# Fitting a nanobody to protein-L-isoaspartate O-methyltransferase

A proline, set in a loop beside a short helix, marks the patch where this nanobody meets its target, protein-L-isoaspartate O-methyltransferase from Pseudomonadota. All outcomes here are predictions drawn from modeled complexes, and neither structures nor binding have been measured.

Target sequence: MHPLLLHHNQPFSFLHTLNFNRLRKRMVENQLYPHNVTDERVLEAFRSIPREKFLPDALHPVAYSDALLQVFPERYMIPPFMLGRLIQALNPQNSDATLVIGDVTGYTSALLSGLSGGVVSLIPETLSESHVEAIKEVLNTYSPNPVILKQGSLEKGAPLYAPYTHLFFDGSVPYFPKNLLEALMTKGSAIAMLWKTSHLAKATLYKKTDTTSSEQILFEGFLPLLSEFKQKHSFSF

Starting nanobody: EVQLVESGGGLVQAGESLRLSCAASGSIFDISIMGWYRQPPGKQREGVAAILRSDGTDYAESVKGRFAISKANAKNTVYLQMNSLRPEDTAVYYCKVQTLRGIYWGQGTQVTVSS

Numbering runs sequentially along each chain, with no antibody scheme. That proline is the target's Pro159, and the nanobody's CDR2 covers it while reaching Lys150 on a strand and Asn179 and Glu182 on the helix. CDR1 touches the target's Ala183, and CDR3 lies against its Pro163. Each round alters the working design, the best so far, and is judged against it.

## Round 1: D58L

This CDR2 change is computed to be strongly unfavorable. The binder's Asp58 forms a salt bridge with the target's Lys150, hydrogen-bonds to the backbone of Leu160 and rests against Pro159 and Leu160. Leucine can make neither polar interaction, which probably explains why the variant finds no reliable pose. Asp58 stays.

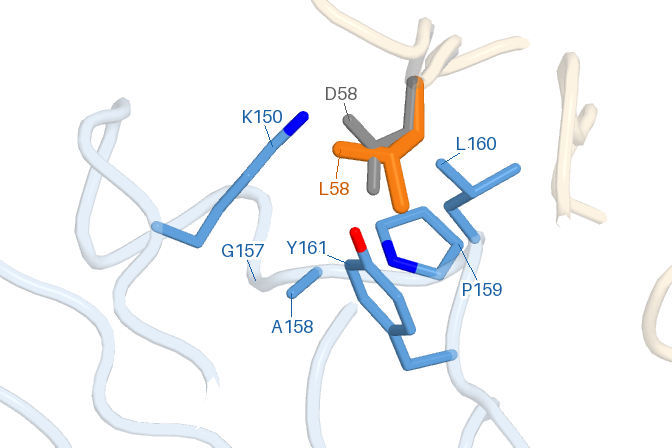
D58L laid onto the earlier pose near Lys150, Pro159 and Leu160, with the old side chain gray, the new one orange and target residues blue. Throughout, dashed lines are the polar contacts of just the one model drawn; some don't hold up in repeat predictions, and the text doesn't count them.

## Round 2: I103G

Trimming this CDR3 residue is computed to be neutral. Ile103 leans on the target's Pro163, whereas glycine makes no lasting contact. Elsewhere, the binder's Lys96 loses its hydrogen bond to the target's Ala162 backbone, Ile33 shifts from Ala183 to Ala162, and Ser54 picks up Lys178. The isoleucine seems dispensable, but with nothing gained it remains.

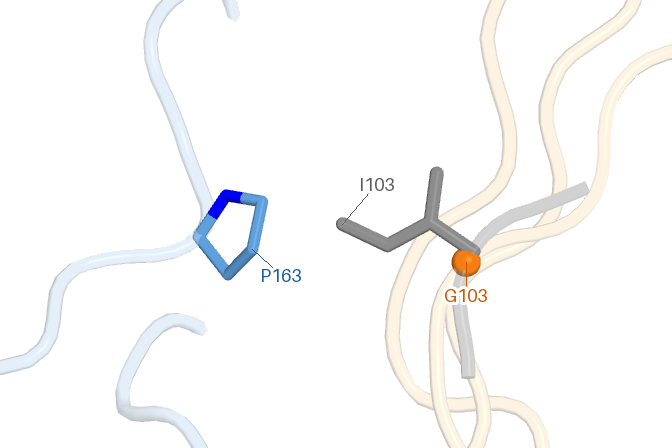
I103G beside the target's Pro163.

## Round 3: I33T

The outcome of this CDR1 change is computed to be unfavorable. Ile33 sits against the target's Ala183, and with threonine no dependable pose emerges. A hydroxyl may be poorly satisfied against an alanine methyl group. The change is dropped.

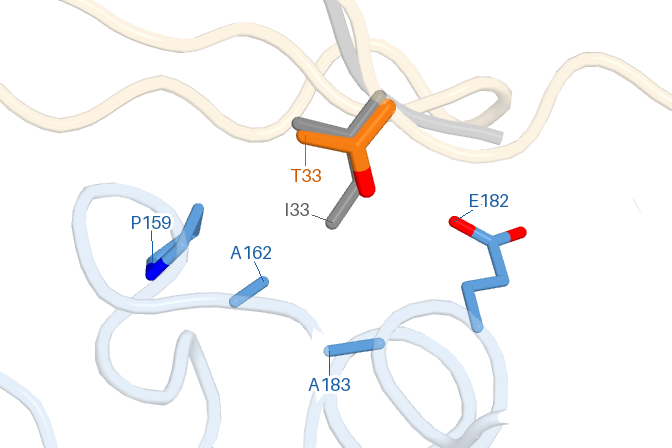
I33T among the target's Pro159, Ala162, Glu182 and Ala183.

## Round 4: I33V

Valine at the same position is computed to be favorable. Where isoleucine rests on the target's Ala183, Val33 only grazes it, along with Pro159, Ala162 and Glu182, so added contact does not explain the gain. Valine is nearly threonine's shape without the hydroxyl, which suggests that the spot suits something both small and nonpolar. I33V enters the working design.

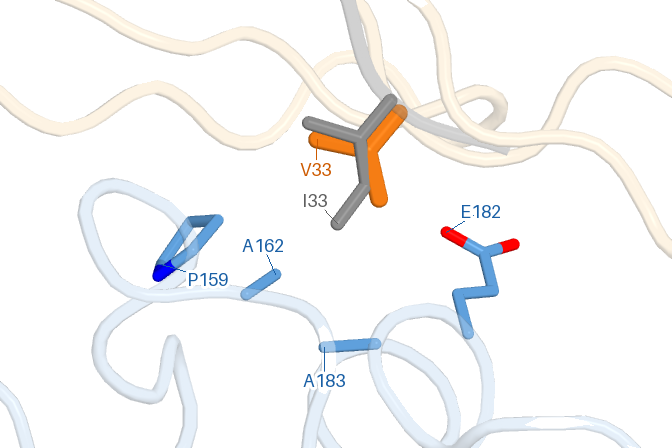
I33V with the target's Pro159, Ala162, Glu182 and Ala183.

## Round 5: Q98L+I103M

Together, these CDR3 changes are computed to be favorable. Leu98 keeps glutamine's contact with the target's Pro163 and adds Ala183, while Met103 lies on Pro163 as isoleucine did. The binder's Val33 also settles onto Ala183, though its Ala50 loses touch with the target's Leu160.

A nonpolar cluster over proline and alanine makes chemical sense, but neither change can be credited alone. Both are carried forward.

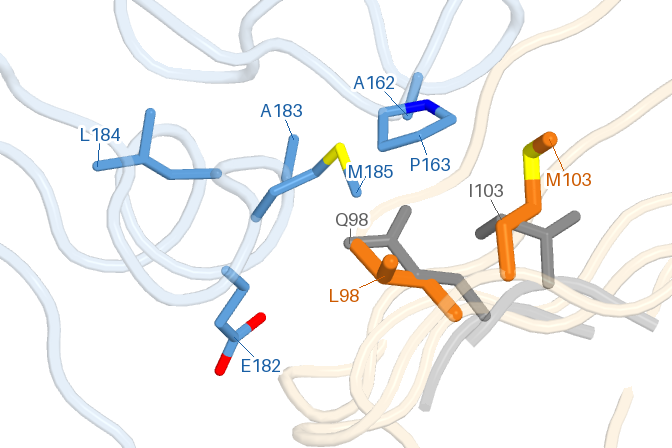
Q98L+I103M around the target's Pro163 and Ala183.

## Round 6: L52F

Phenylalanine in this CDR2 position is computed to be highly unfavorable. Leu52 fits against the target's Pro159 and Asn179, between loop and helix. The rigid ring is probably too bulky for that space, and the variant cannot be placed with confidence. Leucine is kept.

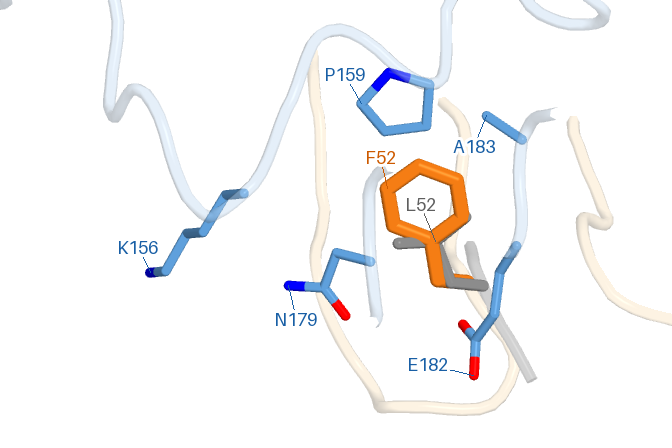
L52F near the target's Pro159, Asn179 and Glu182.

## Round 7: L52T

This change is computed to be favorable. Thr52 preserves leucine's contacts with the target's Pro159 and Asn179, reaches Glu182, and hydrogen-bonds to both Asn179 and Glu182. The binder's Ser54 gives up its bond to Asn179, but its Arg53 backbone gains one to Glu182, and its Tyr37 and Ala50 close onto the target's Leu160.

Threonine seems to suit a mixed surface, offering a methyl group for the proline and a hydroxyl for the polar helix. It joins the working design.

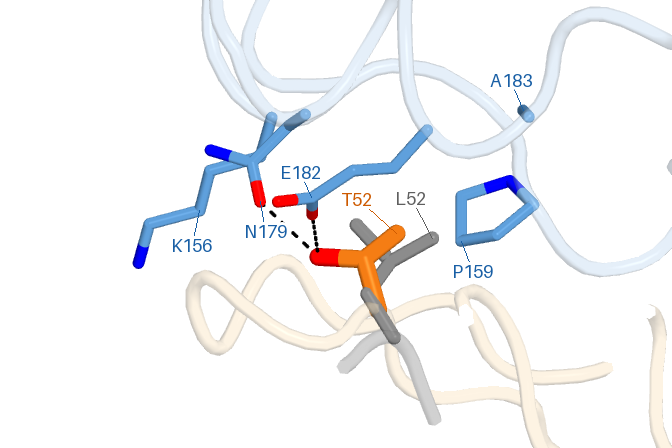
L52T between the target's Pro159, Asn179 and Glu182.

## Round 8: V33I

Restoring the original isoleucine is computed to be very unfavorable. Val33 touches the target's Ala183, but with Ile33 the nanobody adopts a different pose, in which that residue meets the target's Ala97. One extra carbon may be too much now that the binder's Leu98 shares Ala183. Valine stays.

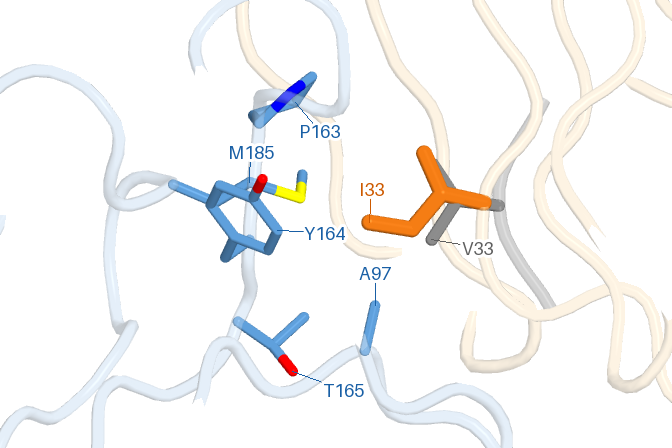
V33I near the target's Ala97, Pro163 and Tyr164, with the old binder laid onto the new pose.

## Round 9: S32N

Next door in CDR1, the result is computed to be sharply unfavorable. Ser32 lies against the target's Glu182 and hydrogen-bonds to its backbone. With asparagine the pose shifts, leaving Asn32 skimming the target around Asp96 and Gly117. The binder's Val33, Tyr37 and Met103 all lose nonpolar contacts.

The longer amide presumably cannot reproduce serine's close approach, and Ser32 is retained.

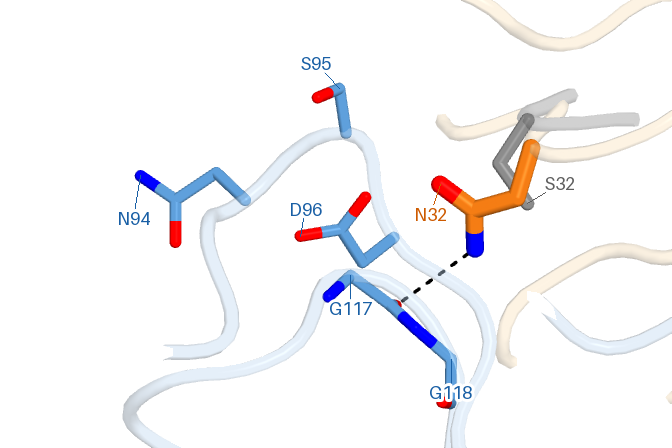
S32N near the target's Asn94, Ser95, Asp96, Gly117 and Gly118, with the old binder laid onto the new pose.

## Round 10: L98Y

Tyrosine here is computed to be strongly unfavorable. Leu98 spans the target's Pro163 and Ala183, whereas Tyr98 ends up against its Ile148, and the binder's Tyr37 loses its packing with the target's Leu160. Since glutamine and leucine both sit on Pro163, the ring's bulk is the likely problem. Leu98 remains.

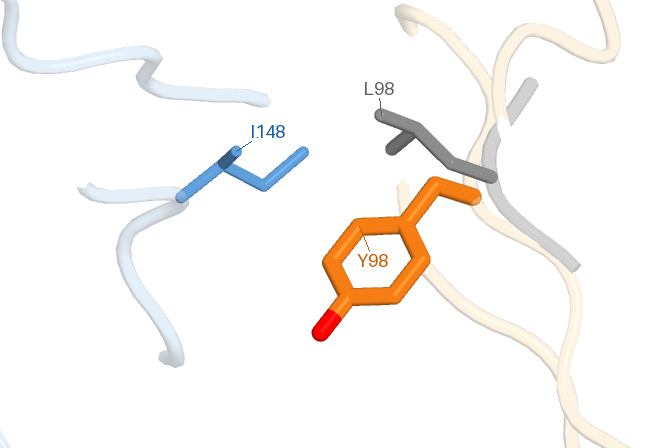
L98Y beside the target's Ile148, with the old binder laid onto the new pose.

## Round 11: D55Q+D58S

This CDR2 pair is computed to be heavily unfavorable, and it yields no trustworthy pose. Asp55 only brushes the target's Asn179, while Asp58 holds Lys150 and the loop from Ala158 to Leu160. Losing the salt bridge is the likelier cause, as with D58L, though D55Q is never tested alone. Neither is kept.

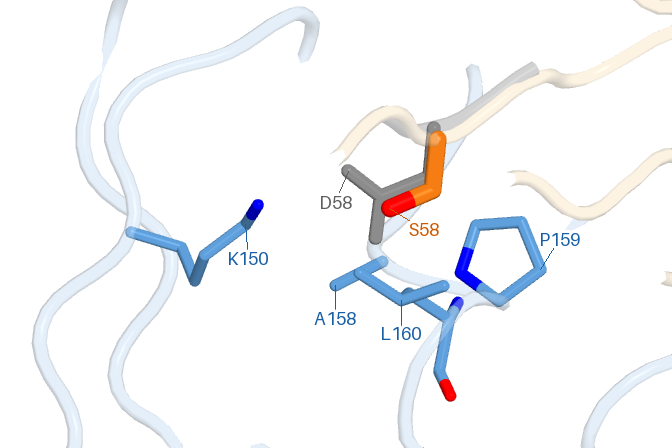
D58S laid onto the earlier pose beside the target's Lys150, Ala158, Pro159 and Leu160.

## Round 12: T52N+Y59F

The combination is computed to be very unfavorable, with no pose that can be relied on. Thr52 bonds to the target's Asn179 and Glu182, and asparagine, though polar, differs in reach and lacks the methyl group. Tyr59 bonds to the target's Lys150 through its backbone, which phenylalanine could also do. Suspicion therefore falls on T52N, but the two effects cannot be separated, and both changes are discarded.

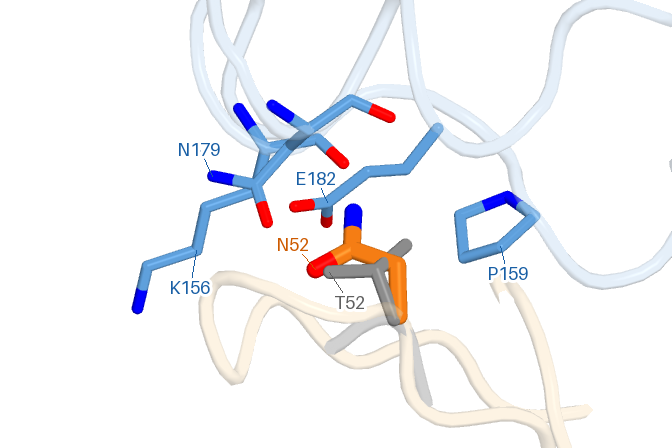
T52N laid onto the earlier pose near the target's Pro159, Asn179 and Glu182.

## Round 13: L100R

Arginine at this CDR3 position is computed to be neutral. Leu100 touches the target's Asp210, and its backbone hydrogen-bonds to Thr186. Arg100 keeps that bond, lies along Lys208 instead and adds bonds to the backbones of Thr209 and Thr212. These extra contacts bring no apparent benefit, so leucine stays.

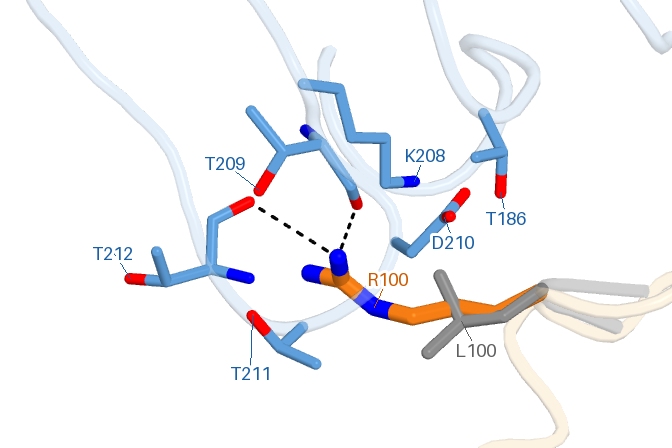
L100R near the target's Thr186, Lys208, Thr209 and Thr212.

## Round 14: L100H

Histidine is computed to make no real difference. It loses leucine's contact with the target's Asp210 but preserves the backbone bond to Thr186. All three residues share that bond, suggesting that the main chain matters more here than the side chain. The working design is unchanged.

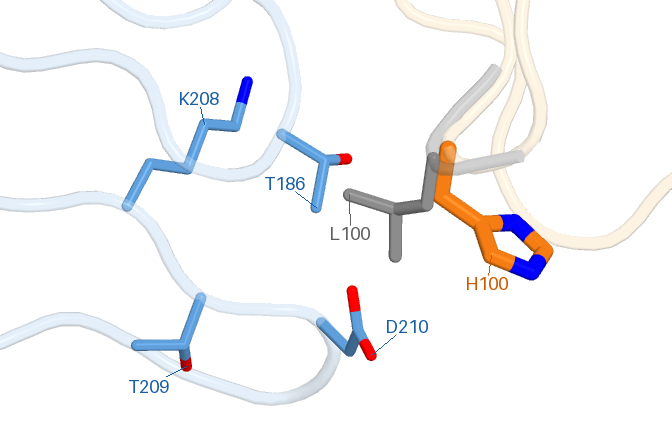
L100H beside the target's Thr186 and Asp210.

## What the target wants

The best design is the one from round 7, carrying I33V+L52T+Q98L+I103M. It is computed to be far more favorable than the start, with a confidently modeled interface.

Final nanobody: EVQLVESGGGLVQAGESLRLSCAASGSIFDISVMGWYRQPPGKQREGVAAITRSDGTDYAESVKGRFAISKANAKNTVYLQMNSLRPEDTAVYYCKVLTLRGMYWGQGTQVTVSS

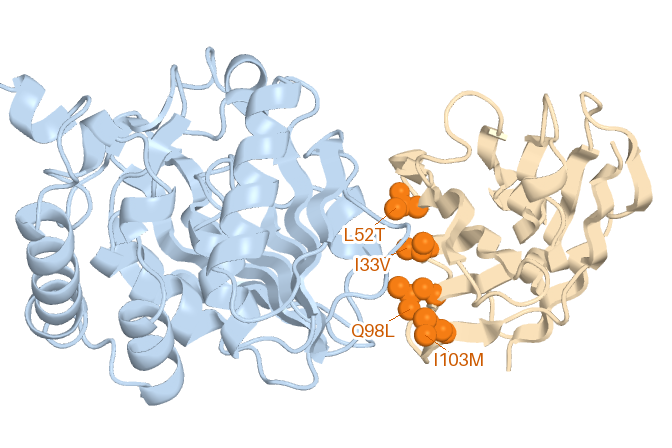
The final complex, with the target pale blue, the binder pale orange and side chains that differ from the start as orange spheres.

The predictions favor a binder anchored by CDR2, with aspartate at 58 for the target's Lys150 and Leu160 backbone, and threonine at 52 for Pro159, Asn179 and Glu182. In CDR1 they favor small side chains: serine at 32 against Glu182 and nonpolar valine at 33 against Ala183. The binder's Leu98 and Met103 are favored as a pair over the target's Pro163, although positions 103 and 100 both appear tolerant.

The models argue against removing the acid at 58, placing aromatic rings at 52 or 98, enlarging 32 or 33, and putting a hydroxyl at 33.